# Editing a minibinder against a glutamyl-tRNA amidotransferase

The target is a glutamyl-tRNA amidotransferase from Actinomycetes, or possibly one domain of it. The site is a mostly helical surface, rich in charged side chains, that also takes in a short loop. All structures and binding effects here are computed by a model, not measured at the bench.

Target sequence: MSELKNKIREDMKAAMKAKEKERLGAIRMLLAAIQTEETSGTKHELTDEDVLKVVAREIKKRRESAEIYQENGRDDLAQAELAEVAVLEDYQPAQLSDDELNLLVDEAIAETGATSMKEMGQVMKVATEKAAGQADGKRLSEAVKARLG

Starting binder, 65 residues: VSKRKRRKRYKKMMAEYRRLSGKLSPQDRKILEVAAKKALASDDDDDYSIDTFHDIARRLKEAAQ

The binder faces the site with its second and third helices and the loop between them. Each variant is built from and compared with the working design, the best so far, which is initially the starting binder.

## 1. What does Y48M do?

Y48, in the binder's third helix, lies against the target's K60, K61 and E64. With methionine there, the variant is expected to be a stronger binder and becomes the working design. M48 rests on R57, K60 and K61, while the binder's R59 gains contact with Y69. A flexible, nonpolar side chain probably suits the hydrocarbon stems of these basic residues.

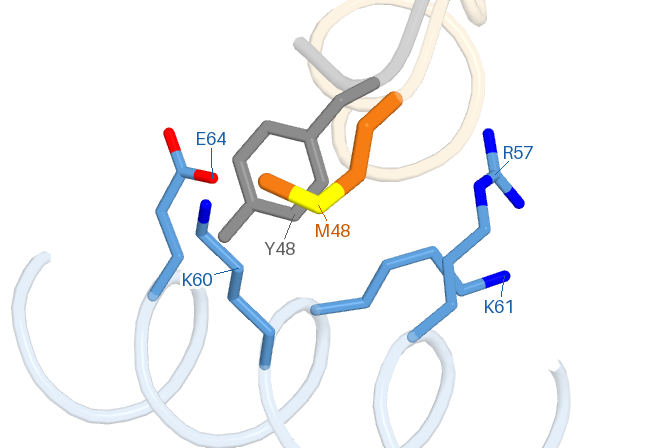
Y48M beside target R57, K60, K61 and E64, with the old side chain gray, the new one orange and target residues blue. Here and below, any dashes link polar atoms that lie close in one sampled model; the text follows the consensus of the predictions, so the two can differ.

## 2. How do M48H and D51S fare together?

M48 covers the target's R57, K60 and K61, and nearby D51 forms a salt bridge with R57. Computed binding goes down. H48 keeps K60 and K61 and hydrogen-bonds to E64, and S51 hydrogen-bonds to K61. Both let go of R57, as does the binder's D46. Lost nonpolar packing may matter, but the two edits cannot be separated.

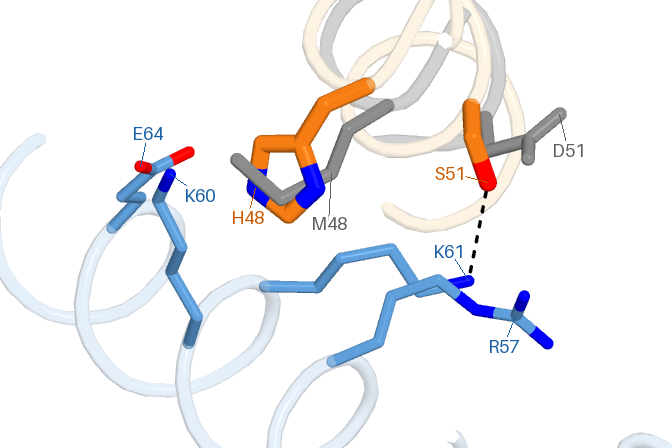
M48H and D51S with target R57, K60, K61 and E64.

## 3. What about T52V with D55N?

In the third helix, T52 only grazes the target's K61, E64 and S65, while D55 pairs with K61. The combination is predicted to be beneficial, and both edits join the working design. V52 settles against K61 and E64. N55 lies along K61 and hydrogen-bonds to S65 and E81. Valine plausibly adds packing, and an amide can donate a hydrogen bond to a glutamate that aspartate would repel, though neither edit can claim the gain alone.

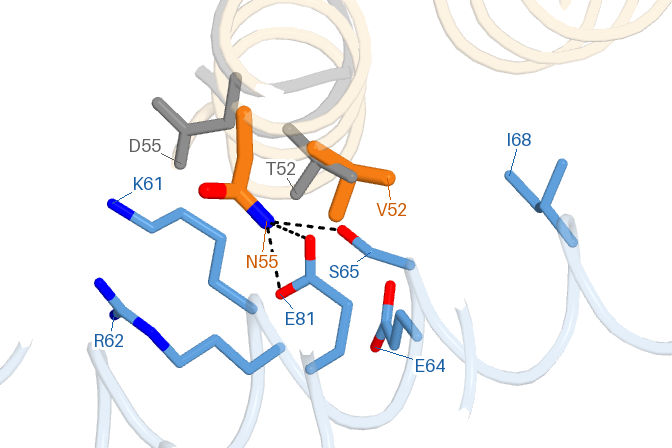
T52V and D55N with target K61, E64, S65 and E81.

## 4. What follows from D28A and N55D?

D28, in the second helix, forms a salt bridge with the target's R74, and N55 links S65 and E81. This variant is expected to be a weaker binder. A28 makes no lasting contact, and D55 regains the K61 salt bridge but gives up the hydrogen bonds to S65 and E81. Either loss could be responsible.

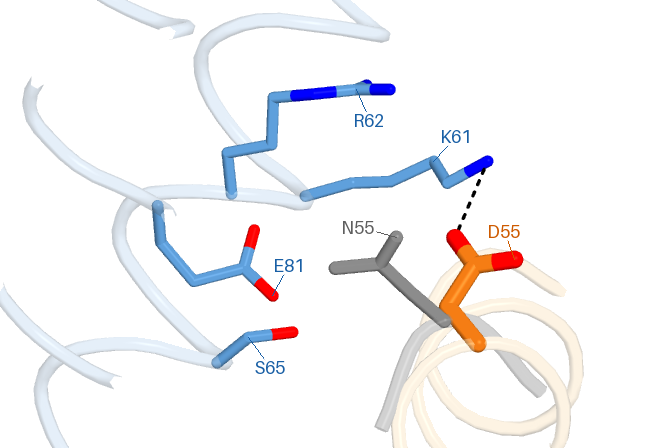
N55D with target K61, R62, S65 and E81.

## 5. How does the binder take A35N and R59Y?

A35, in the second helix, just brushes the target's I68. R59, in the third, lies across Y69, L77 and A80 and pairs with E81 and E84. The edits are predicted to be deleterious. N35 reaches I68, and Y59 retains much of the packing and hydrogen-bonds to E84. However, it cannot form arginine's salt bridges, a likely but unconfirmed cause.

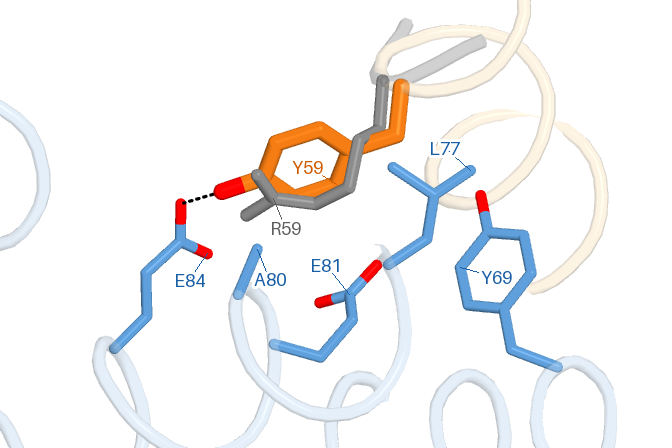
R59Y with target Y69, L77, A80, E81 and E84.

## 6. What if D28S accompanies N55S?

D28 pairs with the target's R74, while N55 contacts K61, S65 and E81. With two serines, computed binding goes down. Each only skims its former partners, so serine may be too short at one position or both.

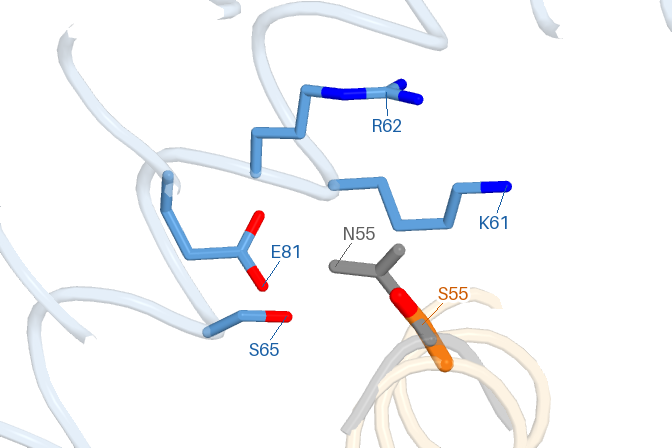
N55S with target K61, R62, S65 and E81.

## 7. What does A35I do?

A35 sits at the edge of contact with the target's I68. Isoleucine is predicted to be neutral, leaving the working design unchanged. I35 does pack against I68, but the binder's K38 comes away from it, so one contact may simply replace another.

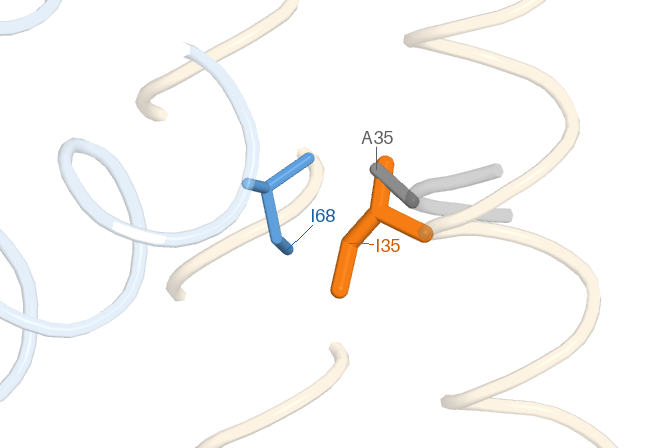
A35I with target I68.

## 8. What is the effect of D51A?

D51 forms a salt bridge with the target's R57 and leans on K61. Computed binding stays about level, and the edit is not kept. A51 still meets K61, but neither it nor the binder's D46 holds R57. These charge pairs seem to add little, perhaps because water competes for them.

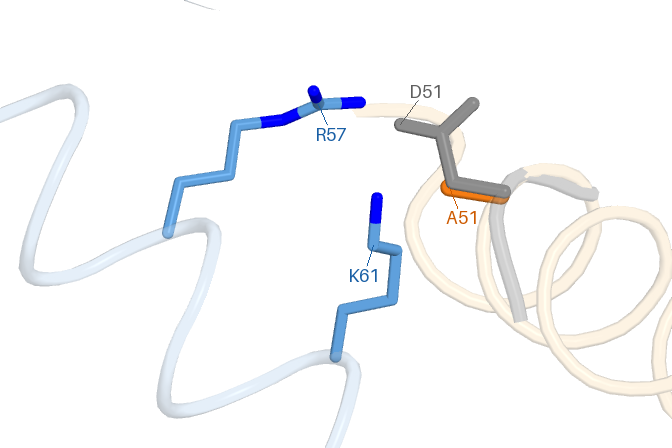
D51A with target R57 and K61.

## 9. How does I31L compare?

I31, in the second helix, nestles against the target's Y69, N72 and R74. Leucine is expected to bind about equally well and is not adopted. L31 keeps those neighbors and adds I68, while the binder's Q27 loses contact with R74 and its L60 with Y69. The small shifts may cancel.

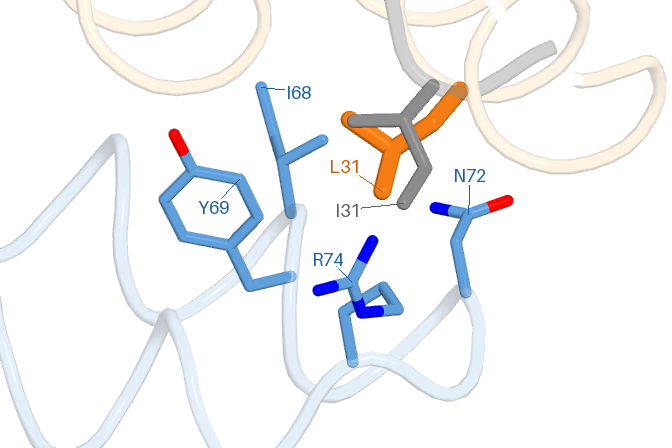
I31L with target I68, Y69, N72 and R74.

## 10. And I31D?

Here an acid replaces the same isoleucine beside the target's Y69, N72 and R74. The edit is predicted to be neutral, so I31 stays. D31 still touches Y69, hydrogen-bonds to N72 and forms a salt bridge with R74. This partly polar spot apparently accepts either packing or complementary charge.

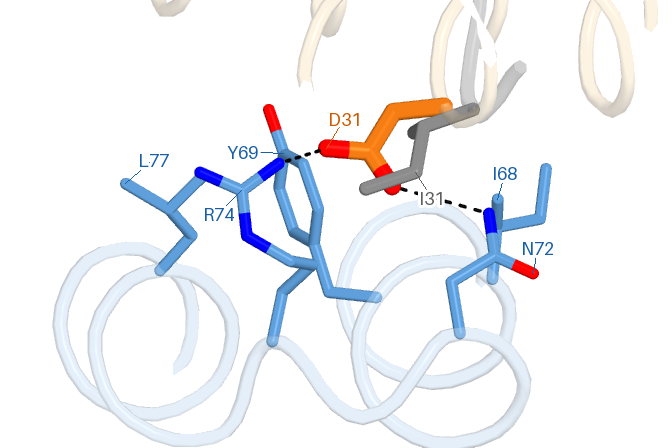
D31 replacing I31, with target Y69, N72 and R74.

## 11. What comes of K11R and I50V?

Neither K11, in the first helix, nor I50, in the third, maintains contact with the target. Computed binding hardly moves, and neither edit is kept. The new side chains also stay clear of the target, as might be expected of conservative changes outside the interface.

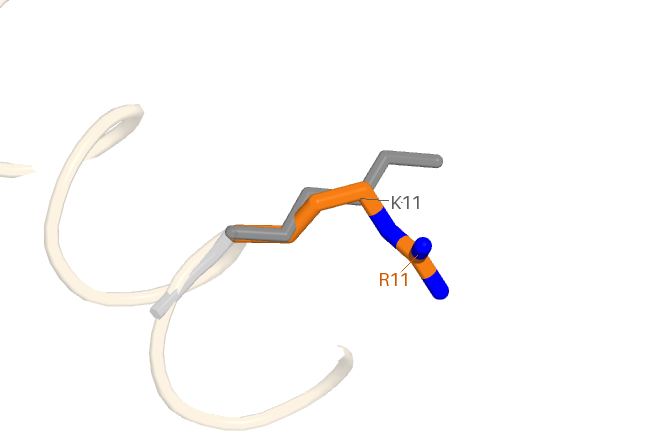
K11R, with no target residue near enough to draw.

## 12. What happens with D46A?

D46, in the binder's loop, holds the target's R57 through a salt bridge and a backbone hydrogen bond. Alanine is predicted to be neutral and is not carried forward. A46 has no lasting target contact, again suggesting that this link is dispensable.

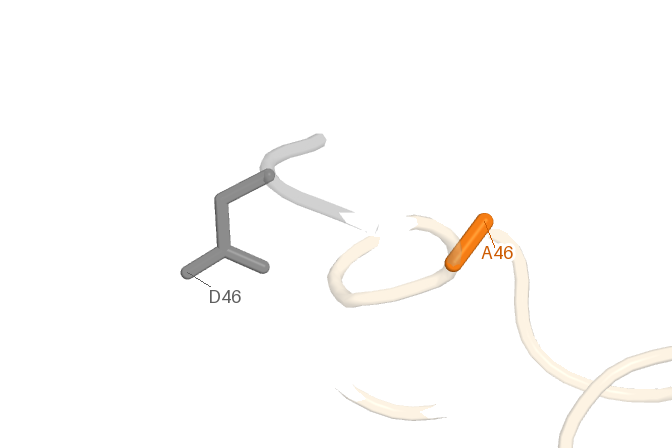
D46A, with the old binder laid onto the new pose and no target residue near enough to draw.

## 13. How does V34L fare?

V34, in the second helix, lightly brushes the target's I68 and N72. Computed binding is essentially unchanged, so valine remains. L34 only grazes N72, and the binder's K38 leaves I68. The added bulk seems to find nothing to fill.

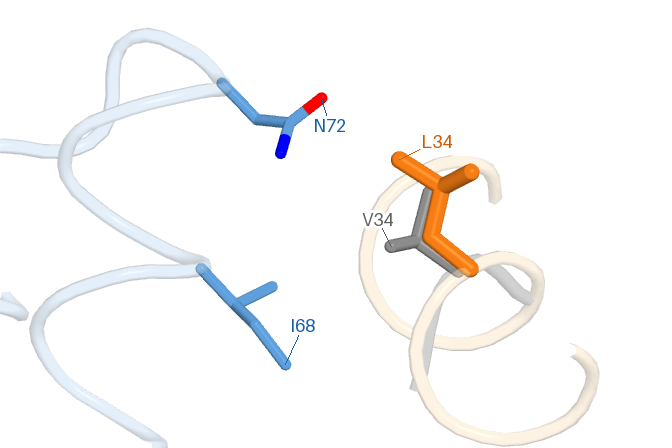
V34L with target I68 and N72.

## 14. What do K38Y and N55K do together?

K38, in the second helix, rests on the target's I68 and pairs with E71, while N55 contacts K61, S65 and E81. The variant is expected to be a weaker binder. Y38 trades its partners for a hydrogen bond to E64. K55 forms salt bridges with E81 and E84, but loses S65 and approaches the positively charged R62. That repulsion or the lost contacts of either residue could outweigh the new pairs.

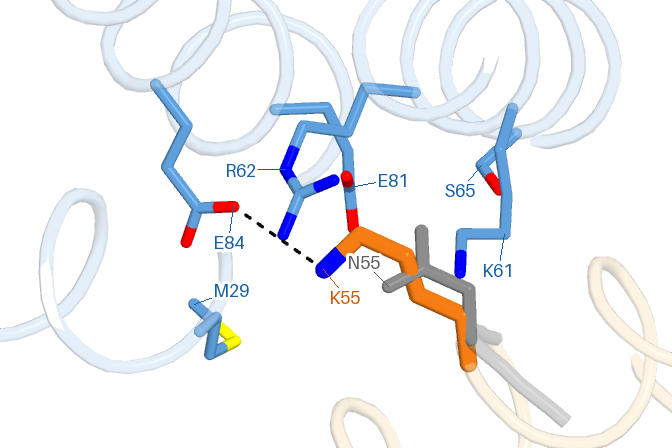
N55K with target R62, S65, E81 and E84.

## 15. What about D51N?

D51 pairs with the target's R57 and touches K61. Its amide counterpart is predicted to be neutral and is not retained. As with alanine, K61 contact survives while the R57 links from positions 46 and 51 vanish, so the charge appears optional.

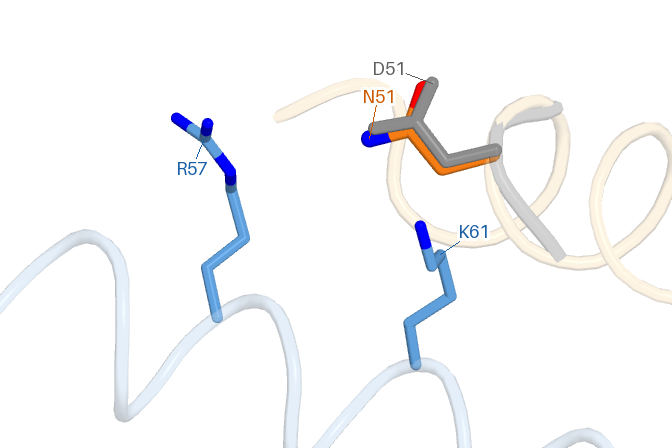
D51N with target R57 and K61.

## 16. What does Q27Y change?

Q27, in the second helix, hydrogen-bonds to the target's backbone at N72 and G73 and lies against R74. Computed binding holds steady, and glutamine stays. Y27 keeps the N72 bond and spreads over N72, G73 and R74, perhaps offsetting the lost G73 bond with packing.

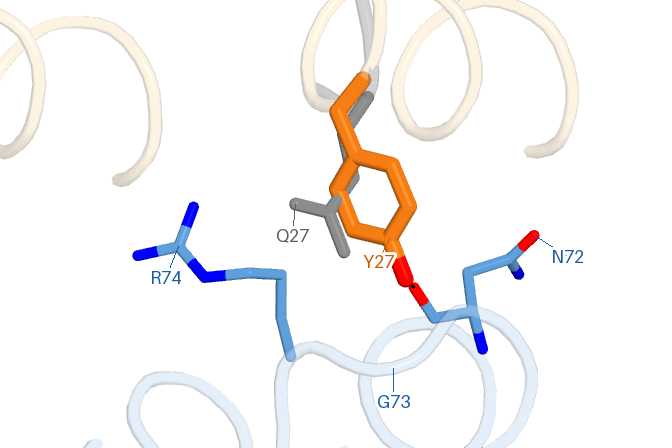
Q27Y with target N72, G73 and R74.

## 17. What is the effect of I56F?

I56, in the third helix, fits against the target's S65, I68 and Y69. Phenylalanine is predicted to be deleterious. F56 has the same neighbors, but the binder's D51 loses K61 and its V52 loses E64. The larger ring may nudge this helix out of position.

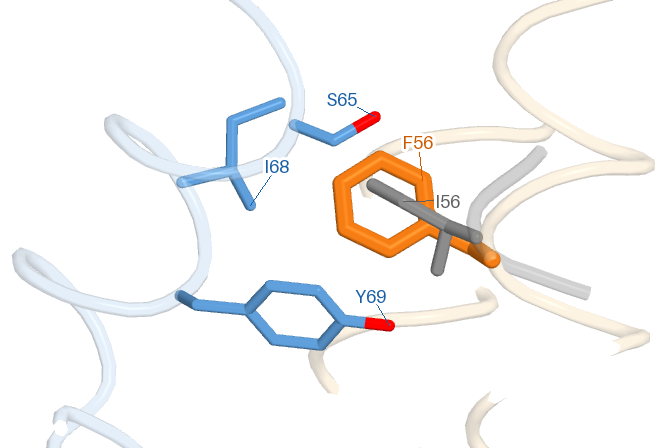
I56F with target S65, I68 and Y69.

## 18. How do V52Y and R58I fare?

V52 sits against the target's K61 and E64. R58, further along the third helix, touches M29 and lies near the like-charged R62. Computed binding goes down sharply. Y52 keeps valine's partners, I58 makes no lasting contact, and the binder's D46 and D51 release R57. Those R57 links were expendable earlier, so crowding by tyrosine or the loss of M29 may matter more. The contacts do not settle it.

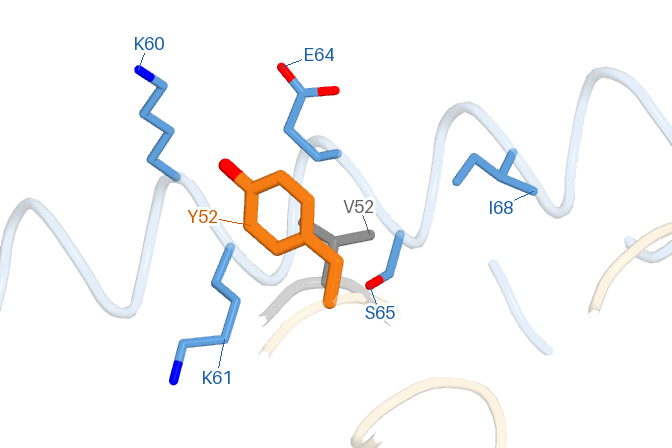
V52Y with target K60, K61, E64, S65 and I68.

## 19. What does N55V do?

N55 lies along the target's K61 and hydrogen-bonds to S65 and E81. With valine, the design is expected to be a weaker binder. V55 keeps the K61 packing but can make neither hydrogen bond. As a lone edit, it supports the inference that these bonds matter.

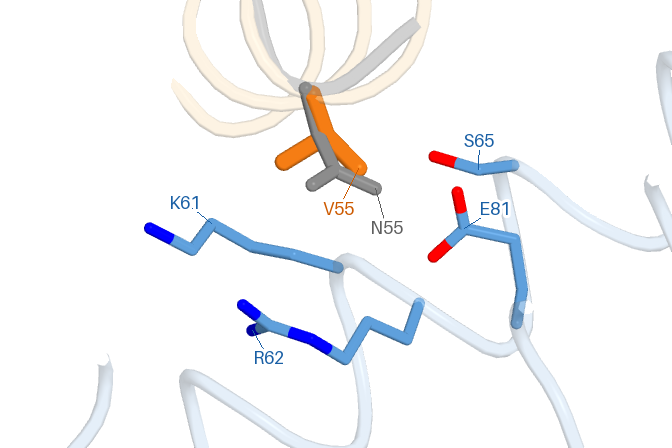
N55V with target K61, R62, S65 and E81.

## Which design comes out best?

The design from variant 3, carrying Y48M, T52V and D55N, is the best overall. It is expected to be a much stronger binder than the start, and its interface is predicted with confidence.

Final sequence: VSKRKRRKRYKKMMAEYRRLSGKLSPQDRKILEVAAKKALASDDDDDMSIDVFHNIARRLKEAAQ

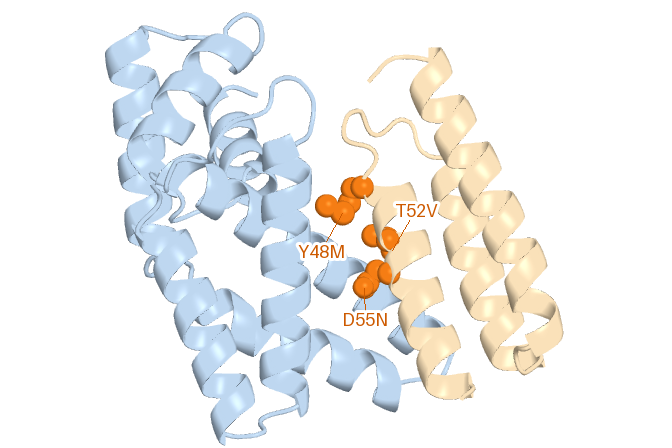
The final complex, with the target pale blue, the binder pale orange and the side chains that differ from the start as orange spheres.

## What does this target want from a binder?

The predictions favor an interface carried by the binder's third helix. Position 48 suits a flexible, nonpolar methionine along the stems of the target's R57, K60 and K61. Position 55 suits an uncharged amide that reaches both S65 and E81. Position 56 prefers isoleucine to a bulky ring against S65, I68 and Y69.

The evidence for other positions comes only from paired edits. It favors keeping a compact valine at 52, arginine at 58 beside the target's M29, and arginine at 59 for E81 and E84. In the second helix, it favors aspartate at 28 for R74 and lysine at 38 for I68 and E71.

Binder positions 27, 31, 34, 35, 46 and 51 tolerate the single edits tried, with no predicted gain. The main things to avoid are extra bulk at 56, and possibly 52, and giving up the hydrogen bonds at 55, even in exchange for new salt bridges.